# Shaping a nanobody against an Aha1-like protein

The target, the activator of Hsp90 ATPase homolog 1-like protein from Demequina, has this sequence: MDISVEAPAEPPVLVATLRMPFPLSRVWTAVTEPLYIQEWFAPHGYTNRSVEMDVSPGGAWRMSQMDPEGNAFAFYGRFDIVERESRLRFSQTSEIFPDVTTWLRVEMAGSPAGTMMVVSHLFPSDYHRTAYLNLGGLARLREPLERLDTLLRSMS

The binder, a nanobody, starts from this one: QVQLVESGGGMVQPGGSLRLSCAASGFTSSTYVEHWVRRAPGKGPEWVSTIFNPGGFISYADSVEGRFTISRDNAKNTLYLQMNSLKPEDTALYYCAKIVIKSGGSFKRYWGQGTQVTVSS

This is the structural model for those sequences.
């Protein structure tokens, strides 16, 4: 899997781009089905627990991410765009920064070679993006996508 | 070994002030998040305030904004919460928490034992 991550000067986003040798429908299923999301949507070494989500416009989501030592952090938000095999957009707040809401946008398109996917994480300001990066934000963006690739391989 | 020790709680009448301290020892990270969190009788934990290092980003829950001030003394490695215009609903056990980055981008959260604040006539 080839993944690139960029942090443009404006807007205050982190952008991950990946090409996956899997059918678009499989990728869509893996990124929208709660039982699959539970498997991949955390950094390496973390387990998702108490996963509750309604993957539809206006639907809420919540999960707890726990490390091997039992330290757990809640993450939650709301979907506003769910367009089958094309686009997701949802908010994310964490108990690390409880008053800070960020936005994720997942865009995907099929090709003869598989699926192109772009994940954009938008912050309220460059200051917030910088704080996230200082807390290991690149790994927290890259590592779940590596787990997604592993899951997609096992689904064949 | 790491440790967080809160102090400065007590009893105060409505409208009064208190300053809480959280002394930290054994921490080596220069990047961290610190919180004040409170637990009122019969309620779950409530986030009160955050300070982030580096950069000094500060935020407050709506219920305390304008009355409480979070600060640090870096030389003493001590976190403070100045609480003014105290109300009975501020009565709670107040904890400090510190979140540090471990290698590989993982977080580790440490808690103090708490200090009691009681606001009553």
């Amino acid at each position: 899997m080839d993944i690139s991550v960029e942090a443009p000067a404006e807007p205050p986003v982190l952008v991950a781009t990946l090409r996956m040798p899997f059918p678009l429908s499989r990728v869509w299923t893996a990124v929208t089905e709660p039982l699959y999301i539970q498997e991949w949507f955390a950094p390496h070494g973390y387990t998702n627990r108490s996963v509750e989500m309604d993957v539809s416009p206006g639907g809420a989501w919540r999960m707890s991410q726990m490390d091997p030592e039992g330290n757990a952090f809640a993450f939650y938000g709301r979907f506003d765009i769910v367009e089958r095999e094309s686009r997701l957009r949802f908010s994310q707040t964490s108990e690390i920064f409880p008053d800070v809401t960020t936005w994720l946008r997942v865009e995907m398109a099929g090709s003869p070679a598989g699926t192109m996917m772009v994940v954009s994480h938008l912050f309220p300001s460059d200051y917030h993006r910088t704080a996230y990066l200082n807390l290991g934000g690149l790994a927290r963006l890259r590592e779940p996508l590596e787990r997604l690739d592993t899951l997609l391989r096992s689904m064949s | 070994q790491v440790q967080l020790v809160e102090s400065g709680g007590g009893m105060v009448q409505p409208g009064g002030s208190l300053r809480l301290s959280c002394a930290a020892s054994g921490f080596t990270s220069s990047t961290y998040v610190e919180h004040w969190v409170r637990r009122a009788p019969g309620k779950g934990p409530e986030w009160v305030s955050t300070i982030f290092n580096p950069g000094g980003f500060i935020s407050y829950a709506d219920s305390v904004e304008g009355r409480f001030t979070i600060s640090r003394d870096n030389a003493k490695n001590t976190l403070y919460l100045q609480m003014n215009s105290l109300k009975p609903e501020d009565t709670a056990l107040y904890y400090c928490a510190k979140i540090v980055i471990k290698s590989g981008g993982s977080f580790k959260r440490y808690w103090g034992q708490g200090t009691q604040v009681t606001v009553s006539s």

The site on the target includes a loop running from Glu95 to Val100, strand residues around Phe73, and helical residues such as Tyr127, Leu135 and Arg140. It offers hydrophobic side chains, including Tyr46, Ile96 and Phe97, alongside acidic ones such as Glu69, Glu95 and Asp99.

Every structure and every effect on binding described here is computed rather than measured. Numbering runs sequentially along each chain, following no antibody scheme. Each mutant is compared with the template, the best design so far.

## 1. Thr31Leu

What happens when Thr31Leu puts a larger, nonpolar side chain in CDR1? Predicted binding is essentially unchanged, and the starting design remains the template. Threonine rests against target Asn134, whereas leucine meets the neighboring Leu135. Some contacts lapse elsewhere, including the salt bridge from binder Lys108 to target Glu69, with no apparent net cost.

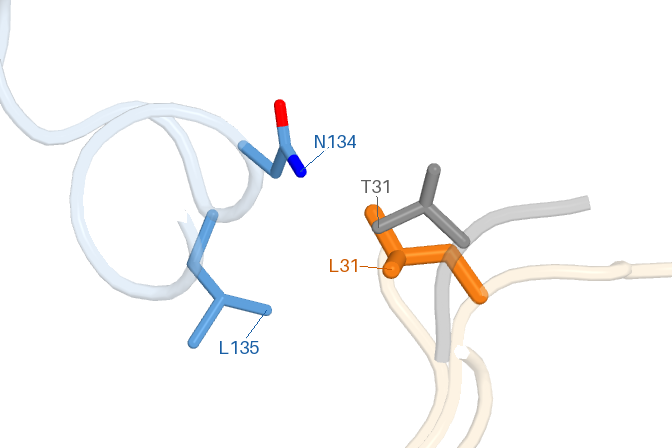
Thr31Leu is shown with the old side chain in gray, the new one in orange, and target Asn134 and Leu135 in blue. Dashes in these pictures mark polar contacts in a single prediction; the description keeps to bonds found in a majority of the models.

## 2. Ser106Arg

How does CDR3 take a long, positively charged side chain, as in Ser106Arg? Predicted binding is improved. Like serine, arginine lies against target Tyr46, but it also hydrogen-bonds to the backbone of target His44 and forms a salt bridge with target Glu143. Its reach and charge plausibly account for the gain, and this mutant becomes the template.

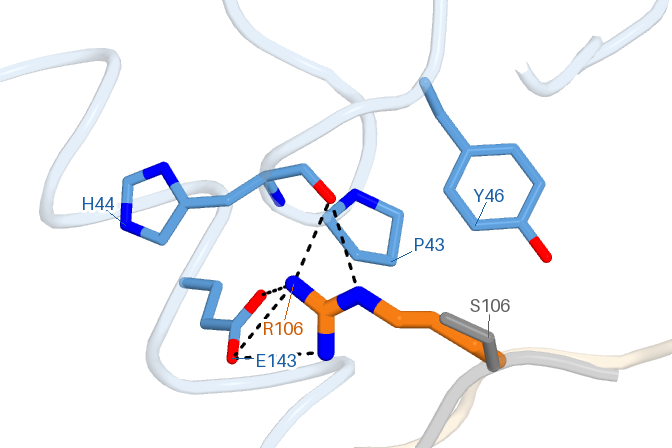
Ser106Arg is shown with target Pro43, His44, Tyr46 and Glu143.

## 3. Phe52Met

What comes of trading a CDR2 ring for a flexible chain in Phe52Met? The mutation is predicted to be tolerated, though it is not carried forward. Methionine covers the same target residues as phenylalanine: Phe97, Ala131 and Leu135. This suggests that the patch needs hydrophobic bulk, which need not be aromatic.

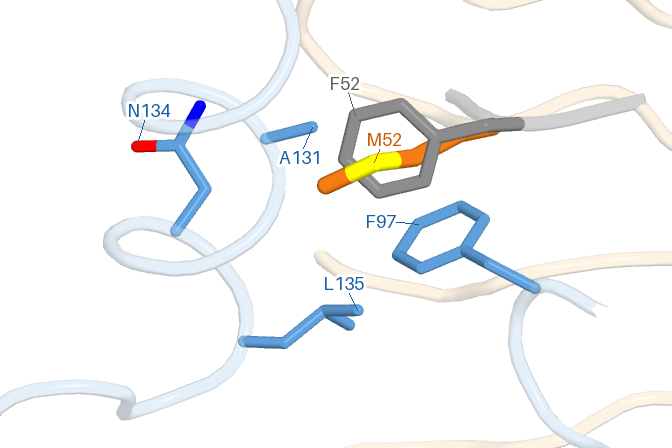
Phe52Met appears beside target Phe97, Ala131, Asn134 and Leu135.

## 4. Gly105Thr/Phe107Asp

What if CDR3 changes in two places, with Gly105Thr/Phe107Asp? The predicted effect is strongly negative, so the template stands. In the template, the backbone of binder Gly105 hydrogen-bonds to target Arg140, while binder Phe107 sits against target Phe73, Ile96, Leu135 and Arg140. The mutant cannot be placed reliably on the target. Aspartate probably suits that largely hydrophobic surface poorly, but this pair does not separate the two mutations.

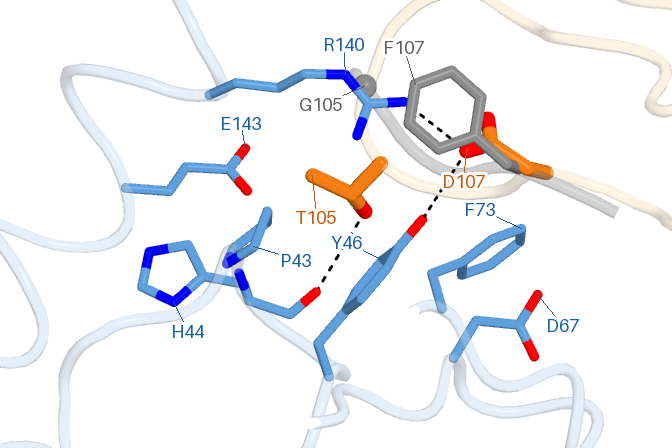
Gly105Thr/Phe107Asp is shown with target residues including Tyr46, Phe73 and Arg140.

## 5. Phe57Thr/Arg109Asn

How does the binder fare with Phe57Thr/Arg109Asn, which shortens side chains in CDR2 and CDR3? It is expected to be a much weaker binder and is set aside. In the template, Phe57 touches target Phe97, Val100, Tyr127 and His128. Binder Arg109 lies on target Phe73, hydrogen-bonds to the backbone of target Ala72 and pairs with target Glu95. Short, neutral replacements would presumably give up much of this, but the mutant's modelled position is uncertain, and neither mutation can be blamed alone.

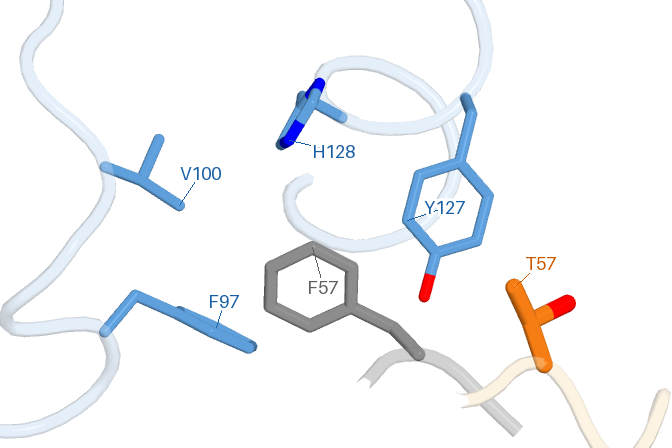
Phe57Thr is shown with target Phe97, Val100, Tyr127 and His128.

## 6. Phe57Tyr/Gly105Phe

What about Phe57Tyr/Gly105Phe, adding a hydroxyl in CDR2 and a ring in CDR3? The pair is predicted to be advantageous, and both mutations enter the template. Binder Tyr57 exchanges the phenylalanine's contacts for a hydrogen bond to target Asp99. Where glycine offers only a backbone hydrogen bond to target Arg140, binder Phe105 spreads across target Tyr132, Leu135, Gly136, Gly137 and Arg140, with a backbone hydrogen bond to that leucine. The gain could come from either mutation or both.

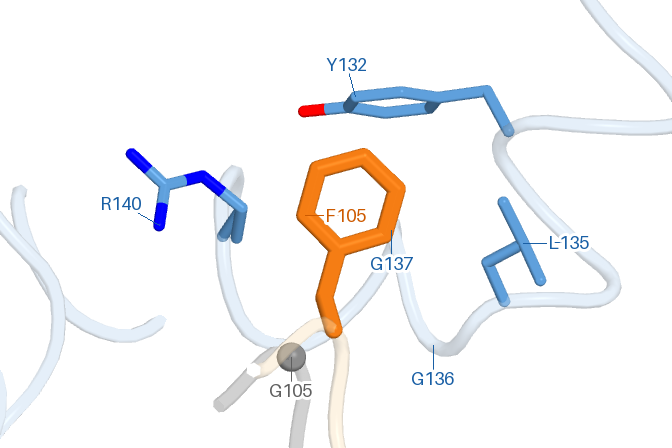
Gly105Phe appears with target Tyr132, Leu135, Gly136, Gly137 and Arg140.

## 7. Phe107Lys

What does a positive charge do in place of a CDR3 ring, in Phe107Lys? Predicted binding is greatly reduced, and the template keeps Phe107. That ring rests on target Phe73 and Ile96, while the lysine mutant yields no dependable model of the complex. Here the position changes alone, which supports the inference that this hydrophobic patch wants a nonpolar partner. The earlier aspartate mutant fits the same reading.

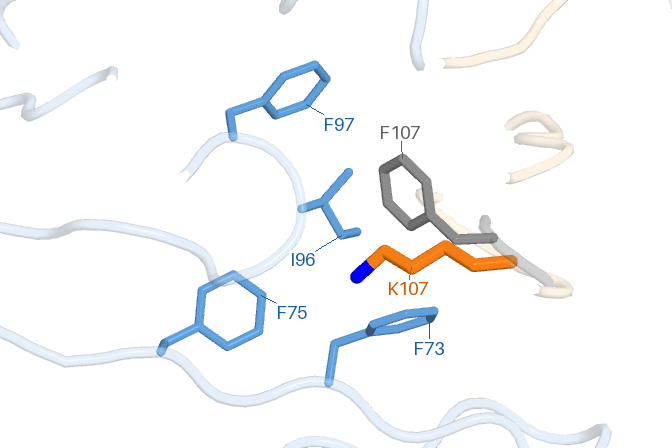
Phe107Lys is shown with target Phe73, Phe75, Ile96 and Phe97.

## 8. Phe105Thr

And if the nearby CDR3 ring gives way to a small polar residue, in Phe105Thr? Predicted binding stays about the same, so the template retains Phe105. Threonine leaves target Tyr132 and Leu135, settles against target Pro43, Ala139 and Arg140, and makes backbone hydrogen bonds to target Tyr46 and Arg140. One set of contacts appears to substitute for the other, so a ring seems optional here.

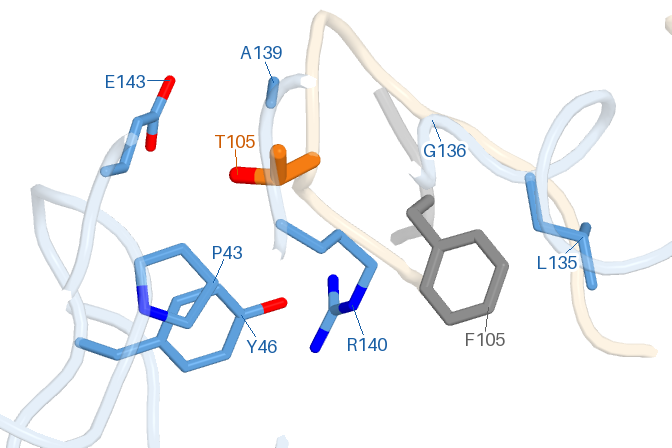
Phe105Thr is shown with target residues including Pro43, Tyr46, Ala139 and Arg140.

## 9. Pro54Glu

What follows when Pro54Glu brings an acid into CDR2? The predicted effect is neutral, and the template is unaltered. Proline only grazes target Tyr127, and glutamate finds no lasting partner. The position probably lies too far toward the rim for this exchange to matter.

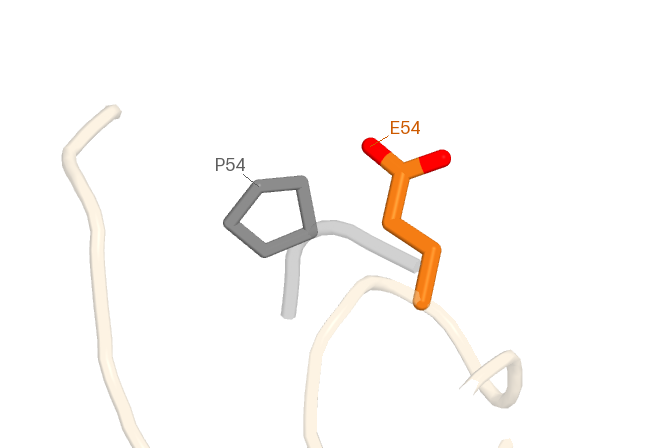
Pro54Glu is shown with the old binder laid onto the new pose and no target residue near enough to draw.

## 10. Lys108Leu

How does removing a CDR3 charge with Lys108Leu play out? Predicted binding is reduced, and lysine stays. Lysine leans on target Asn71, whereas leucine only brushes that residue and target Glu69. Binder Lys102 also loses its salt bridge to target Glu69, although the same loss is tolerated in Phe52Met and Pro54Glu. The cost may instead reflect poorer packing or less positive charge near an acidic surface.

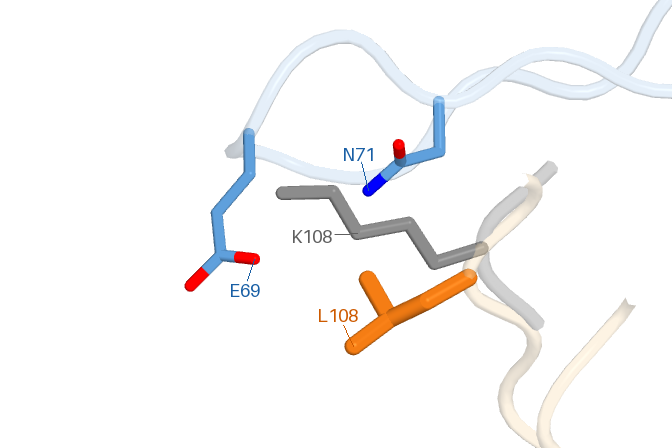
Lys108Leu appears beside target Glu69 and Asn71.

## 11. Tyr57Ser/Phe105Gln

What results from Tyr57Ser/Phe105Gln, which replaces rings in CDR2 and CDR3 with smaller polar groups? The combination is predicted to be severely damaging and is dropped. Binder Ser57 contacts target Tyr127 but lacks tyrosine's hydrogen bond to target Asp99. Binder Gln105 trades the ring's broad packing for glancing contact with target Tyr46, Gly136, Ala139 and Arg140. Since threonine is tolerated at 105, position 57 invites suspicion, but glutamine may behave differently, and the blame remains unassigned.

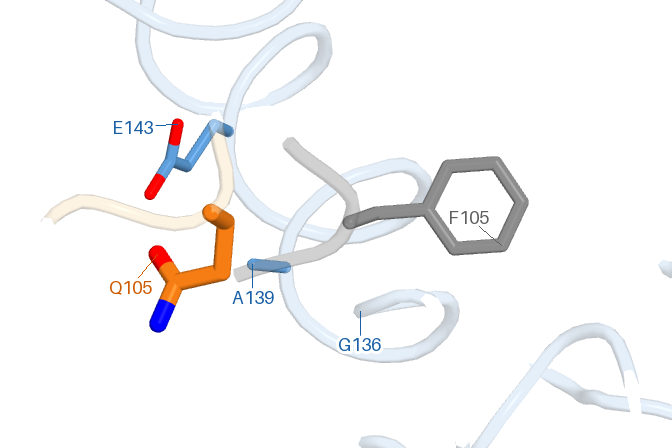
Phe105Gln is shown with target Gly136, Ala139 and Glu143, the old binder laid onto the new pose.

## 12. Arg106Ile

What does a branched hydrophobic residue do in CDR3, as in Arg106Ile? A far weaker binder is expected, so arginine is retained. In this template arginine only skims target Tyr46, so its direct contacts do not explain the drop. Isoleucine lies against target Asp67 and Pro68, while binder Phe105 loses its contact with target Tyr132 and its backbone bond to target Leu135. Lost charge or a shifted loop may be responsible.

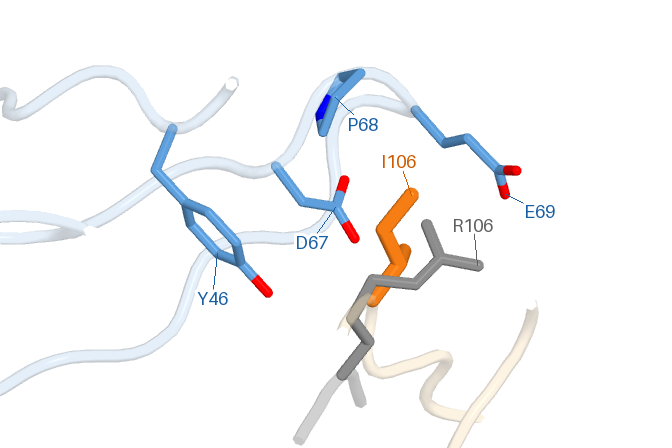
Arg106Ile is shown with target Tyr46, Asp67, Pro68 and Glu69.

## 13. Lys102Pro

How does CDR3 respond to Lys102Pro? The predicted effect is sharply negative, and the mutation is not kept. Lysine forms a salt bridge with target Glu69, while proline has no persistent target contact. Because other mutants lose that bridge without penalty, the likelier cause is proline's restricted backbone, which may reshape the loop.

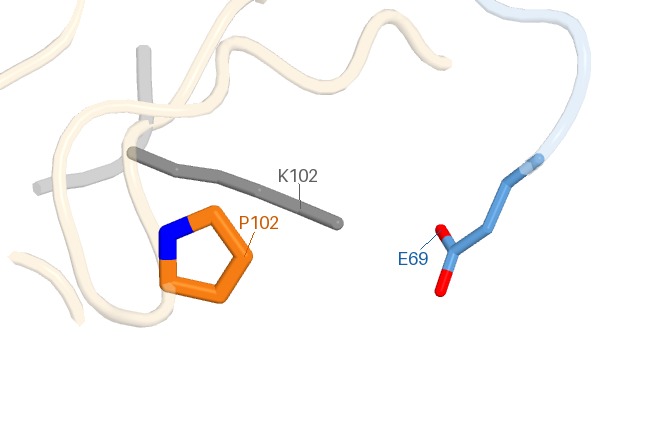
Lys102Pro appears with target Glu69.

## 14. Val33Met

What is the effect of a longer hydrophobic side chain in CDR1, with Val33Met? Predicted binding is much reduced, and valine remains. Valine touches target Phe97, and methionine reaches target Ile96 as well. However, binder His35 loses its hydrogen bond to that isoleucine's backbone, and binder Ile99 loses its packing against it. Methionine seems to crowd its neighbors out of their contacts.

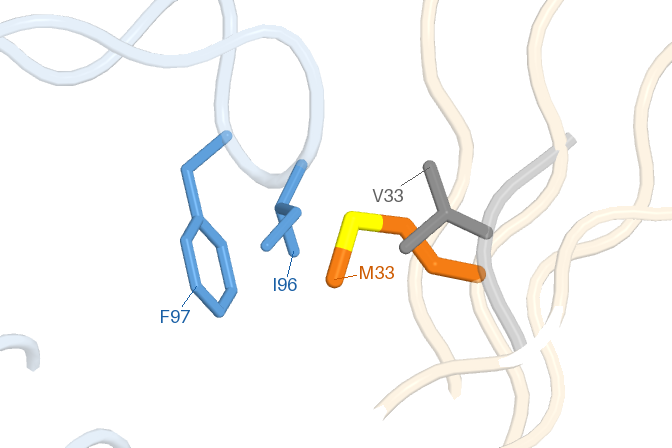
Val33Met is shown with target Ile96 and Phe97.

## 15. Ile101Tyr

What happens when Ile101Tyr swaps a branched CDR3 side chain for an aromatic one? The mutant is expected to be a stronger binder and becomes the template. Both residues rest on target Leu135, so that contact alone does not explain the gain. Elsewhere, binder Phe105 reaches target Phe75, and binder Arg106 regains its hydrogen bond to the backbone of target His44 and its contact with target Tyr46. Tyrosine may help by seating the rest of the loop.

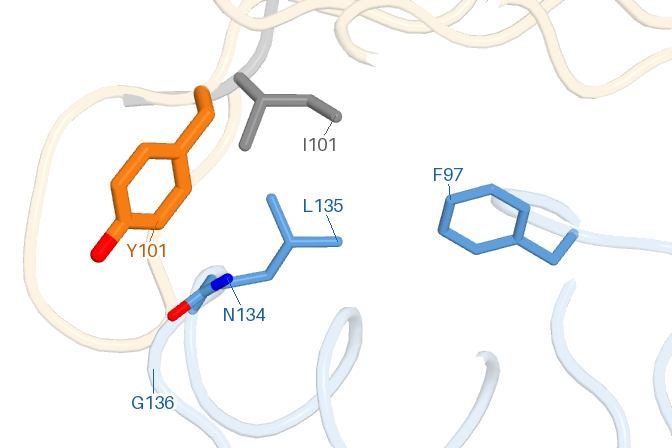
Ile101Tyr appears with target Phe97, Asn134, Leu135 and Gly136.

## The resulting design

The best design overall carries Phe57Tyr/Ile101Tyr/Gly105Phe/Ser106Arg. Its predicted binding is greatly improved over the start, and its interface is modelled with confidence.

Its sequence is: QVQLVESGGGMVQPGGSLRLSCAASGFTSSTYVEHWVRRAPGKGPEWVSTIFNPGGYISYADSVEGRFTISRDNAKNTLYLQMNSLKPEDTALYYCAKIVYKSGFRFKRYWGQGTQVTVSS

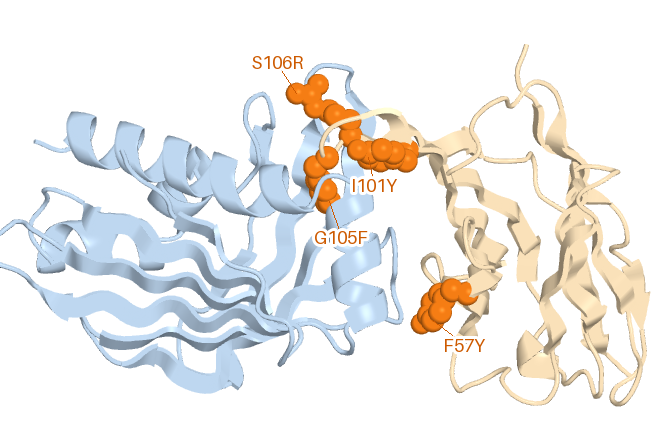
The whole final complex is shown with the target in pale blue, the binder in pale orange, and side chains that differ from the start as orange spheres.

## What does this target want from a binder?

The predictions favor a hydrophobic center. Binder Phe107 and Ile99 cover target Phe73 and Ile96, while a compact Val33 and either phenylalanine or methionine at binder position 52 meet target Phe97. Tyrosine is preferred to isoleucine at binder position 101, beside target Leu135.

Around that center, they favor positive residues in CDR3: Arg106, Lys108 and, less certainly, Lys102 and Arg109. Binder Tyr57 and Ser59 hydrogen-bond to target Asp99, and binder His35 to the backbone of the same loop, though none is tested alone. Binder position 105 accepts phenylalanine or threonine, and positions 31 and 54 tolerate the mutations tried.

The predictions argue against a charge at binder position 107, methionine's added length at 33, proline at 102, and aliphatic replacements at 106 or 108. Small polar residues at 57 also look unfavorable, although that evidence comes only from paired mutations.